Reshaping a nanobody against a beta-propeller repeat protein

The target, a PQQ-binding-like beta-propeller repeat protein from Gemmatimonadaceae (possibly one domain of it): MARSRISNVIYVGVGSHVVAIQASSGEELWRTKLKNSSFVTVSLEGDALYAGAGGEVFCLEPTSGQILWHNKLKGLGLGIVAFTGSSVSAAQAAAMAAQAAATTAATV

The starting binder, a nanobody of 121 residues: QVQLQESGGGLEQPGGSLRLSCATSGVTFRINREGWYRQAPGKQRELVATFSSNGNTNYADFVEGRFTISRDNAKNTVYLQMNGLRPEDTAVYYCHALRFGRGGTEVYDYWGQGTQVTVSS

Co-folded model of the target and the binder:
């Protein structure tokens, strides 16, 4: 008879990816690459996992990391996508502002 | 009630091959990830290979392309083909299954009893 163990899942956004991590072991369960962006925000809502990257919103299946849909939010820029109940640190905001300035300079 | 039954372990020579099998039964829900772990005496249990329900595979660095994980869906069986065996591969190999709970907030682990693999030095 197989023994079972229960562990929470941590969903994190980092380095253009969303990563699911087993809390009890720290083991990576899956990762999904999104739009190239240093800042990826995530929000788990019911049975769906939402992520923001580079001003775009993605919906992922929490158990597999499969992208279910993607909305580019055309015309709203490359900002951090903030979900209700989340926060963006001052350090993240400063880093994103620096990245945006560098991108604008590169396109001159 | 989930049951995992390993088989296929044994004694082998360096450079030899073994195929481990893990039959899964009693499952009334979707298994999201299956895999193999191993534990040598005096060491911590370590990941060997995983197979996700989407067909993705992952291998520990020490596998170095020598092992292959696969699944036969008709038999509900996961295999680990072990080639190029080395004395360092000597361990008890455990079958592992994992599922996500509703809403993706929790996971549940299921473990087999283990099968001994011994590679002579």
């Amino acid at each position: 008879m197989a023994r079972s163990r229960i562990s929470n899942v941590i969903y994190v956004g980092v380095g253009s990816h969303v990563v699911a991590i087993q809390a009890s072991s720290g083991e990576e369960l899956w990762r999904t690459k999104l739009k190239n962006s240093s800042f990826v925000t995530v929000s788990l809502e019911g049975d769906a996992l939402y992520a923001g990257a580079g001003g775009e919103v993605f919906c992922l299946e929490p158990t597999s990391g499969q992208i279910l849909w993607h909305n580019k939010l055309k015309g709203l820029g490359l900002g951090i996508v903030a979900f209700t109940g989340s926060s963006v640190s001052a350090a993240q905001a400063a880093a994103m502002a620096a990245q945006a300035a560098a991108t604008t300079a590169a396109t001159v | 009630q989930v049951q995992l039954q390993e088989s296929g372990g044994g004694l082998e020579q360096p450079g030899g091959s073994l195929r481990l099998s893990c039959a899964t039964s009693g499952v009334t829900f979707r298994i999201n990830r299956e895999g193999w772990y191993r534990q040598a005496p005096g060491k911590q249990r370590e990941l060997v290979a995983t197979f996700s329900s989407n067909g993705n595979t992952n291998y520990a660095d020490f596998v170095e392309g020598r092992f292959t994980i696969s699944r036969d869906n008709a038999k509900n069986t996961v295999y680990l083909q072990m080639n190029g065996l080395r004395p360092e591969d000597t361990a008890v190999y455990y079958c592992h299954a994992l599922r996500f709970g509703r809403g993706g907030t929790e996971v549940y682990d299921y473990w087999g009893q283990g099968t001994q693999v011994t590679v002579s030095s």

The site comprised the target's N-terminal stretch through Tyr11, strand residues including Gln22 and Glu27 to Thr32, and the regions around Leu44 and Thr63. In the starting model, the binder's CDR3 loop lay along the target like an extra strand, with binder Thr105, Val107, Asp109 and framework Trp111 making backbone hydrogen bonds to target Val9, Ser7, Arg5 and Arg3, respectively. Nearby, binder Arg33 and Tyr37 met target Glu27.

Numbering is sequential along each chain and follows no antibody scheme. All structures and binding effects here were computed, and none was measured. Every replacement was made in the binder, on the running best, which was initially the starting design.

The first trial combined p.Arg33Lys in CDR1 with p.Phe100Ile, p.Gly104Phe and p.Glu106Gln in CDR3, and came out behind in the prediction. Arg33 had formed a salt bridge with target Glu27, Phe100 had rested against target Val9, Leu29 and Thr63, Gly104 had bonded through its backbone to target Tyr11, and Glu106 had touched target Ile6. The variant could not be placed reliably, and no single replacement could be blamed.

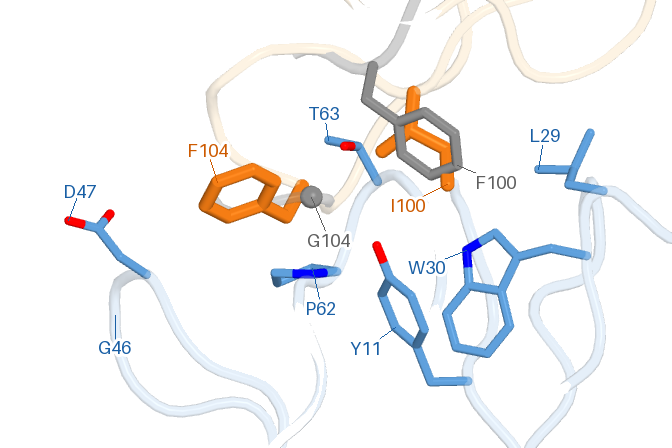
p.Phe100Ile and p.Gly104Phe near target Tyr11, Leu29 and Thr63, with old side chains in gray, new ones in orange and target residues in blue. Throughout, dashed lines are the polar contacts of just the one model drawn; the text counts only contacts that most of the models share.

In the second trial, p.Asn54Gly in CDR2 was predicted to be neutral and was not kept. Asn54 had only grazed target Ser64, and glycine made no lasting contact, so there was probably little to lose. The backbone bond from binder Trp111 to target Arg3 also disappeared, at no evident cost.

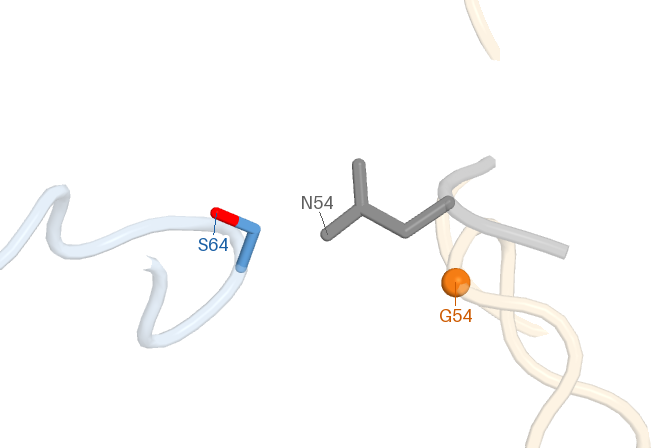
p.Asn54Gly beside target Ser64.

The third trial paired p.Asn56Arg in CDR2 with p.Tyr108Lys in CDR3, and predicted affinity was higher. Tyr108 had lain against target Ile6, while lysine's long, flexible chain reached both Ile6 and Ser4. Binder Val2 also gained a backbone bond with target Ala2. Neither residue at 56 held a steady contact, and the credit could not be divided. Both replacements entered the running best.

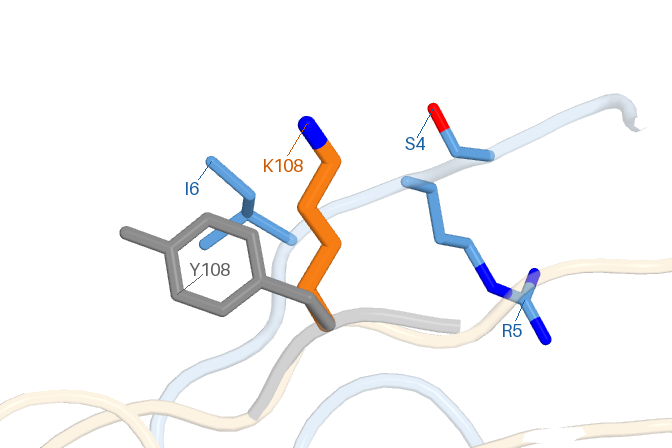
p.Tyr108Lys alongside target Ser4, Arg5 and Ile6.

The fourth trial, p.Val107Leu in CDR3, was predicted to impair binding severely. Val107 had paired its backbone with target Ser7 while fitting its side chain against target Ser7, Val9 and Gln22. With leucine, no dependable complex emerged. Valine is compact and favors strands, so a longer side chain may have crowded the pairing.

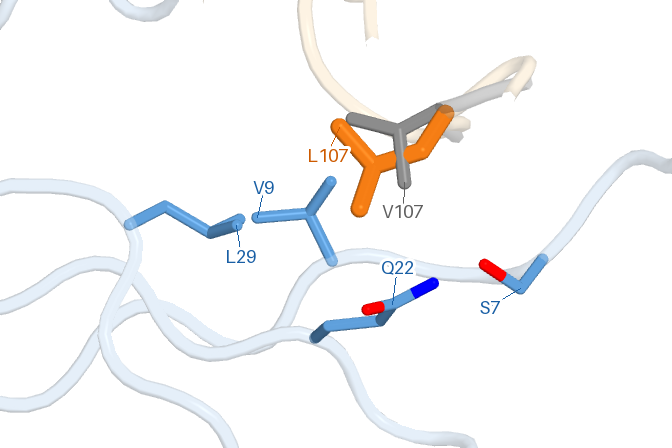
p.Val107Leu among target Ser7, Val9, Gln22 and Leu29.

The fifth trial made p.Phe100Trp, p.Glu106Leu, p.Val107Leu and p.Asp109Glu together, and was predicted to be deleterious. Besides its backbone bond, Asp109 had provided a salt bridge to target Arg5 and a hydrogen bond to target Gln22. Glutamate kept the charge with a longer reach, but the model was too uncertain to show its contacts. Leu107, already unfavorable alone, was a plausible cause.

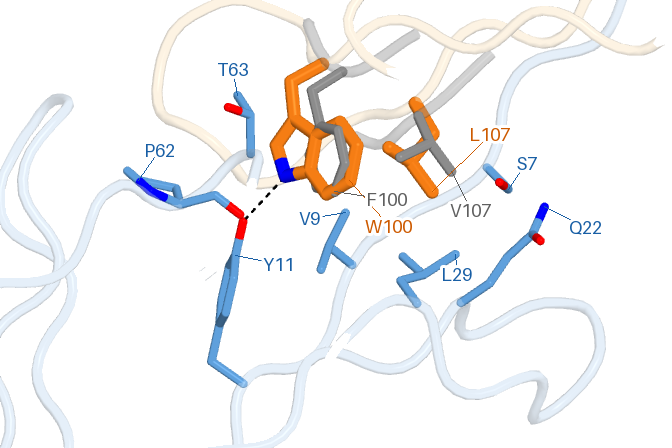
p.Phe100Trp and p.Val107Leu with target Ser7, Val9, Tyr11 and Leu29.

With p.Arg33Asn, the sixth trial came out behind in the prediction. Asparagine touched target Leu29 and hydrogen-bonded to its backbone, but the salt bridge to target Glu27 was gone. Binder Tyr37 also stopped leaning on Glu27, Val107 loosened against target Ser7, and Val2 lost its bond to target Ala2. A short, neutral side chain apparently supported the surrounding interface less well than arginine.

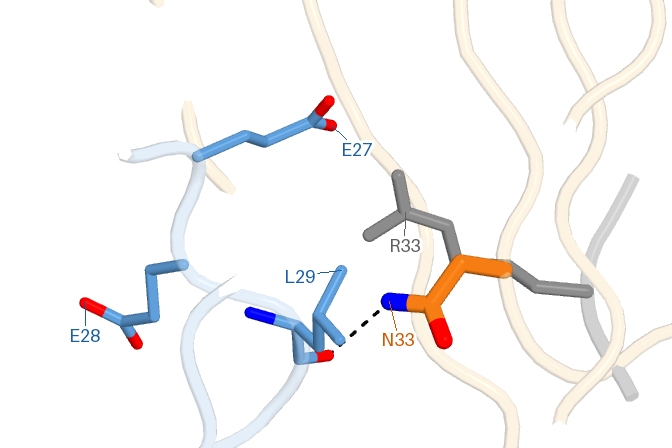
p.Arg33Asn near target Glu27, Glu28 and Leu29.

The seventh trial joined p.Phe100Asp to p.Val107Thr, and predicted affinity was much lower. Both original side chains had met target Val9, and the variant had no trustworthy placement. Aspartate swapped a ring for a charge, and threonine added a hydroxyl to valine's shape. Either might have been costly on this largely nonpolar patch.

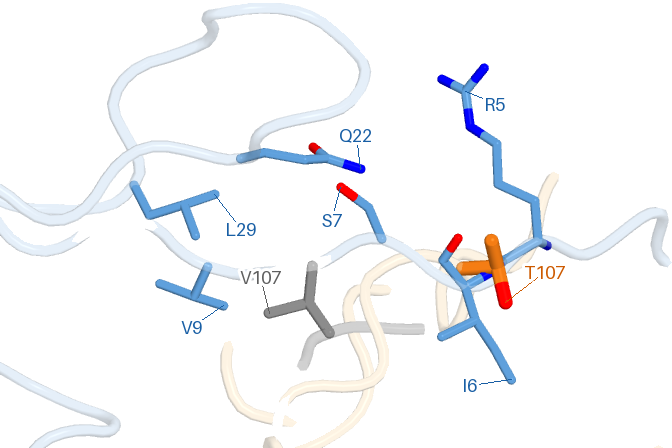
p.Val107Thr, laid onto the earlier design's pose, near target Ser7, Val9 and Gln22.

The eighth trial tested p.Phe100Trp alone, which left predicted binding about the same. Tryptophan kept target Leu29 and Thr63, gave up Val9, reached Trp30 and Pro62, and hydrogen-bonded to Tyr11 and the Pro62 backbone. Binder Asn32 also settled against target Thr63. The larger ring fitted, but its extra contacts brought no clear computed gain, and it was not carried forward from this trial.

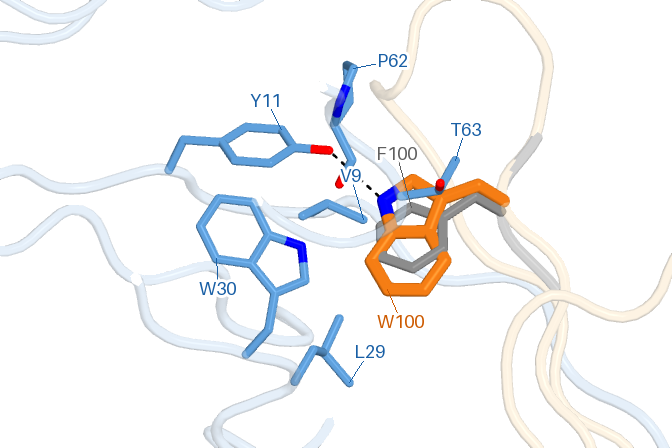
p.Phe100Trp among target Val9, Tyr11, Leu29, Trp30, Pro62 and Thr63.

In the ninth trial, p.Val107Pro came out far behind in the prediction, with no credible bound arrangement. Proline lacks a backbone amide hydrogen and restricts the chain's shape, which probably disrupted the strand pairing that valine had made with target Ser7.

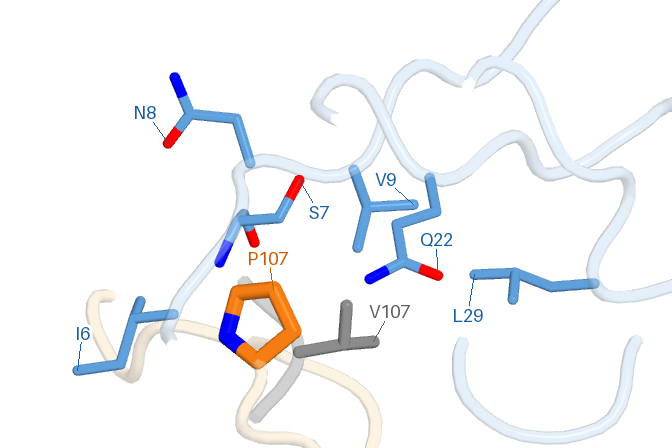
p.Val107Pro, laid onto the earlier design's pose, beside target Ile6, Ser7, Asn8 and Val9.

The tenth trial combined p.Leu98Met, p.Phe100Trp, p.Gly104Tyr and p.Lys108Tyr, all in CDR3, and was predicted to improve binding. Tyr104 preserved glycine's backbone bond to target Tyr11 and added a ring against target Leu44, Asp47, Pro62 and Thr63. Flexible Met98 settled onto target Leu29, which leucine had only brushed. Trp100 again bonded to target Tyr11, and position 108 returned to tyrosine, keeping target Ile6 but releasing Ser4. Covering more surface at 104 was a plausible source of the gain, though that replacement was not isolated. All four joined the running best.

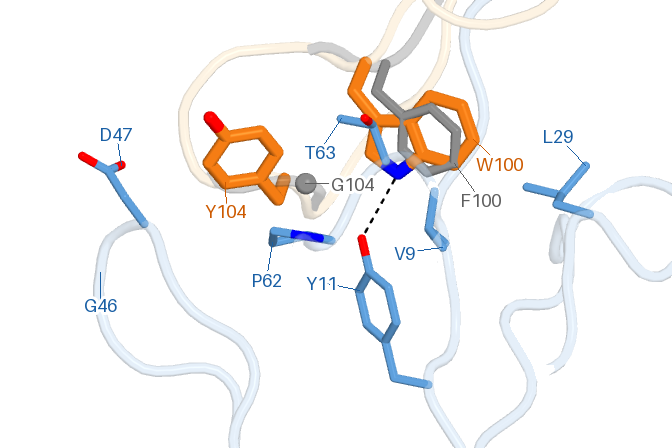
p.Phe100Trp and p.Gly104Tyr with target Tyr11, Leu29, Asp47, Pro62 and Thr63.

The eleventh trial, p.Gly103Asp with p.Thr105Leu, was predicted to be neutral. Like the glycine before it, Asp103 scarcely reached target Leu44. Leu105 retained threonine's backbone bond with target Val9 and added a nonpolar contact with Leu44. The strand pairing seemed to tolerate this side chain, but the running best stayed unchanged.

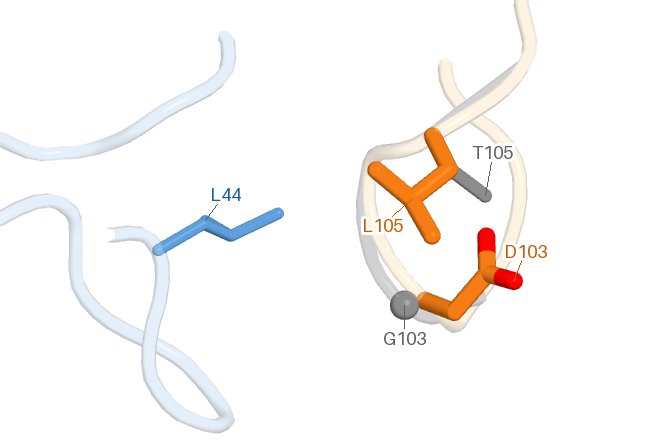
p.Thr105Leu and p.Gly103Asp near target Leu44.

For the twelfth trial, p.Arg33Asn plus p.Asn54His, predicted affinity was far lower. Arg33 had been bridging to target Glu27 and touching Leu29, while Asn54 skimmed target Ser64 and Gln66. The variant's position on the target was unresolved. Asn33 had been unfavorable before, and the bulkier histidine may have added to the penalty.

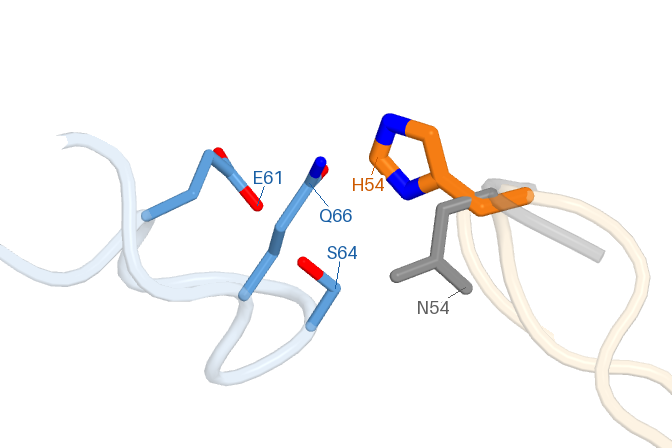
p.Asn54His near target Glu61, Ser64 and Gln66.

The thirteenth trial brought together p.Arg33Lys, p.Asn58Lys, p.Trp100Phe and p.Glu106Leu, and was predicted to impair binding. Despite its positive charge, Lys33 did not keep the salt bridge to target Glu27 and hardly touched Leu29. Phe100 regained target Val9 but lost Trp30 and the bond to Tyr11. Leu106 lay against target Ile6 and Asn8, and position 58 in CDR2 stayed out of steady contact. Binder Tyr37 and Met98 also lost packing, against target Glu27 and Leu29 respectively. The losses suggested that lysine was a poor substitute for arginine's broad, hydrogen-bonding tip, although the other replacements clouded that reading.

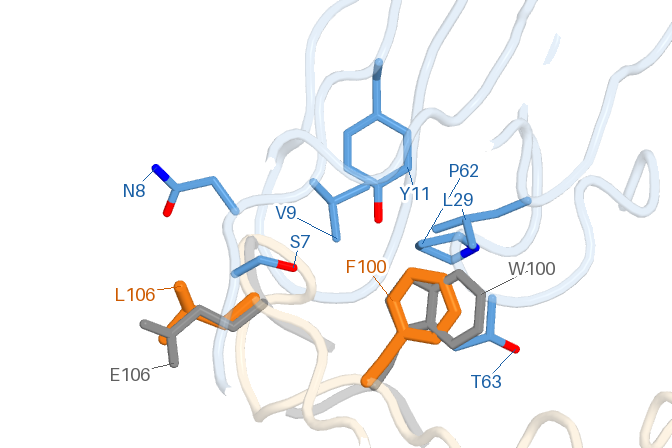
p.Trp100Phe and p.Glu106Leu with target Asn8, Val9, Tyr11, Leu29 and Thr63.

In the fourteenth trial, p.Ser52Phe in CDR2 was predicted to be beneficial. Serine had made no persistent contact, whereas phenylalanine reached target Trp30 and Ser64. Binder Arg33 gained a hydrogen bond to the backbone of target Leu29, while Asp109 lost its bond to target Gln22. The ring probably filled unused space next to the target's tryptophan. This single replacement became part of the running best.

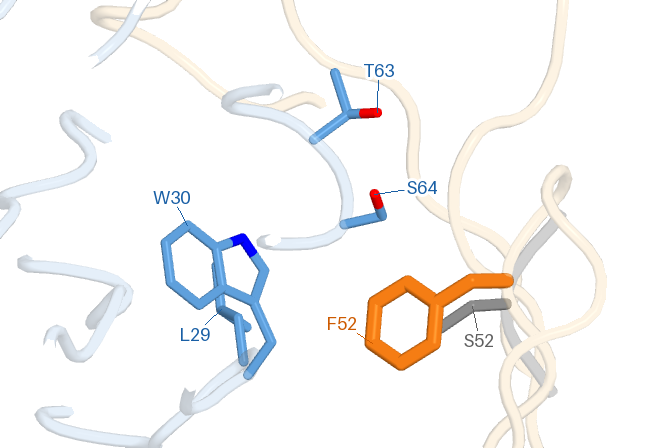
p.Ser52Phe near target Leu29, Trp30, Thr63 and Ser64.

The fifteenth trial, p.Met98Leu with p.Thr105Val, came out far behind in the prediction and yielded no reliable complex. Met98 had rested on target Leu29, and Thr105 had paired with target Val9. Yet earlier designs had accommodated Leu98, and valine is close to threonine in shape, so the contacts did not explain a drop this large.

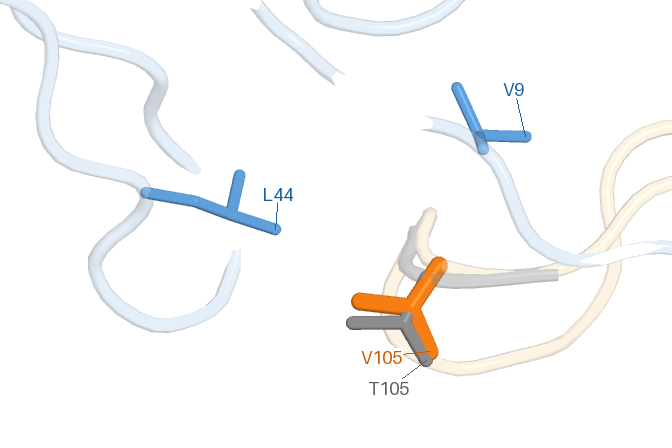
p.Thr105Val beside target Val9 and Leu44.

The sixteenth trial combined p.Phe52Leu, p.Gly103Tyr, p.Tyr104Trp and p.Tyr110Glu, and was predicted to be strongly deleterious. It removed the ring beside target Trp30, added bulk at two neighboring positions near target Leu44, and put a charge where Tyr110 had touched target Ser4. Lost packing and crowding were both possible, but the uncertain model could not distinguish them.

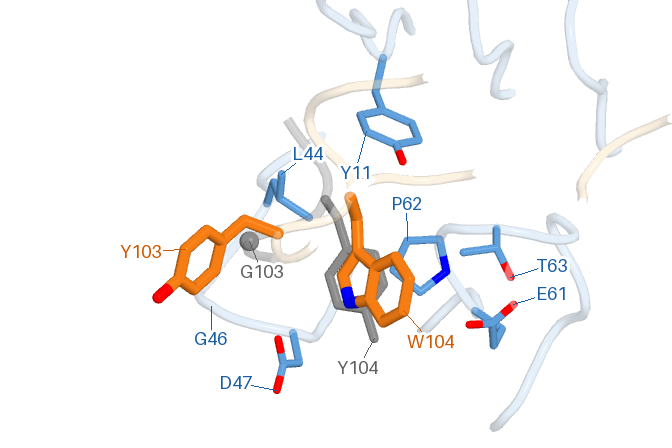
p.Tyr104Trp and p.Gly103Tyr near target Tyr11, Leu44, Asp47 and Pro62.

In the seventeenth trial, p.Phe52Ser and p.Tyr104Ile gave a much lower predicted affinity, with no convincing placement. Serine undid the favorable replacement beside target Trp30. Since earlier designs had docked with Ser52, isoleucine probably contributed too, its branched shape perhaps fitting poorly where tyrosine had spanned target Leu44 to Thr63.

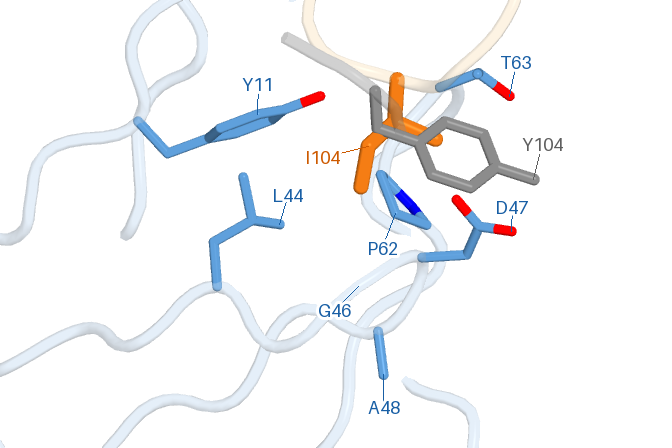
p.Tyr104Ile among target Tyr11, Leu44, Asp47, Pro62 and Thr63.

The eighteenth trial, p.Tyr104Gln with p.Tyr110Asp, was predicted to impair binding greatly. A flexible amide replaced the ring against target Leu44 and Pro62, and a small acid replaced the ring against target Ser4. The complex could not be modelled with confidence. Losing aromatic surface was a likely cause, though either position could have been responsible.

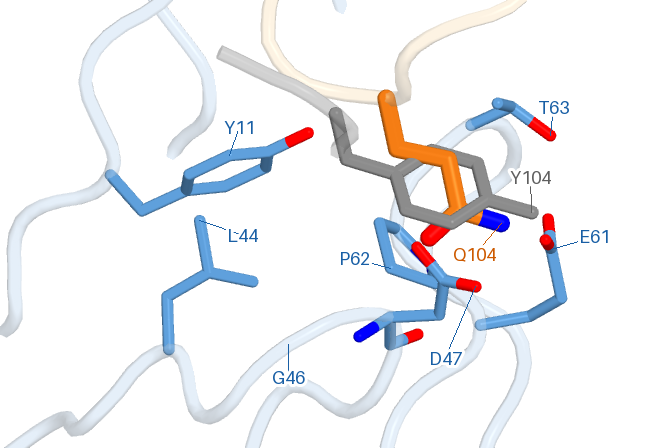
p.Tyr104Gln near target Tyr11, Leu44, Asp47, Pro62 and Thr63.

The nineteenth trial paired p.Asn32Asp in CDR1 with p.Glu106Leu, and predicted affinity was essentially unchanged. Aspartate, similar in size to asparagine, kept the contact with target Thr63. Leucine rested on target Asn8, where glutamate had only skirted the strand. Both positions seemed tolerant of these changes, and neither replacement was kept.

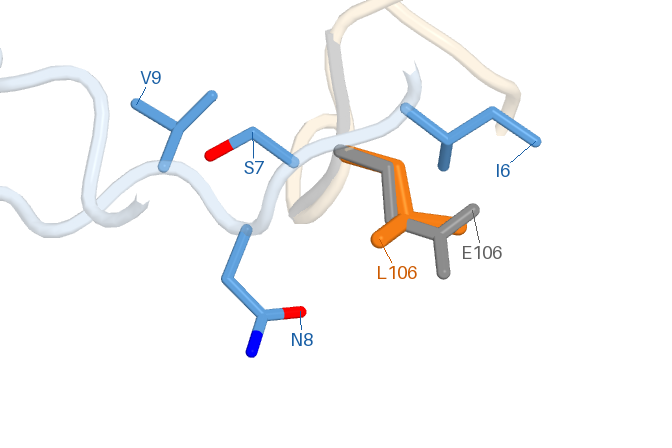
p.Glu106Leu alongside target Ile6, Ser7, Asn8 and Val9.

The best design overall was therefore the one from the fourteenth trial: QVQLQESGGGLEQPGGSLRLSCATSGVTFRINREGWYRQAPGKQRELVATFFSNGRTNYADFVEGRFTISRDNAKNTVYLQMNGLRPEDTAVYYCHAMRWGRGYTEVYDYWGQGTQVTVSS

It carried p.Ser52Phe, p.Asn56Arg, p.Leu98Met, p.Phe100Trp and p.Gly104Tyr, and came out far ahead of the start in the prediction, with a confidently modelled interface. In that final model, binder Arg56 hydrogen-bonded to target Thr32 and the backbones of Arg31 and Ser64, and binder Asn54 bonded to target Ser64 and Gln66. The starting salt bridges of Arg33 and Asp109 were no longer seen.

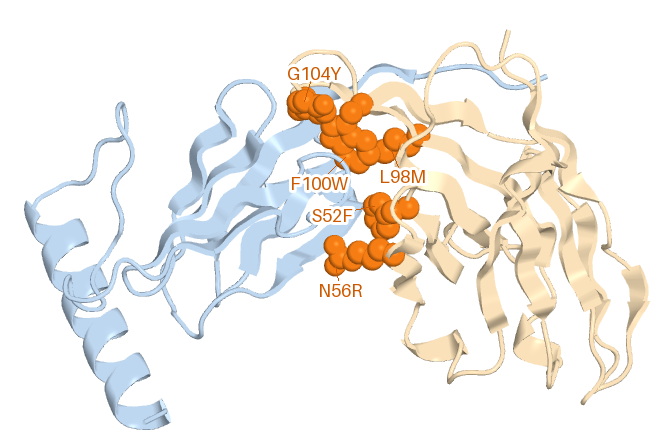
The final complex, with the target in pale blue, the binder in pale orange and side chains that differ from the start as orange spheres.

For this target, the predictions favored a CDR3 that paired as a strand, with binder positions 105, 107 and 109 bonded to target Val9, Ser7 and Arg5. Position 107 called for small, nonpolar valine. Around that strand, they favored aromatic side chains: phenylalanine at 52 against target Trp30, tryptophan or phenylalanine at 100 over target Leu29 and Thr63, and tyrosine at 104 between target Leu44 and Pro62. Arginine was preferred at 33, with Tyr37 beside target Glu27. Met98 and Arg56 belonged to favorable combinations but were never tested alone.

The predictions left some freedom at binder positions 32, 103, 106 and 108, and accepted glycine at 54 and leucine at 105. They argued most clearly against leucine or proline at 107 and asparagine at 33. On the weaker evidence of combined replacements, they also discouraged lysine at 33, acids at 100 or 110, threonine at 107, Leu98 together with Val105, and exchanging Tyr104 for isoleucine, glutamine or tryptophan.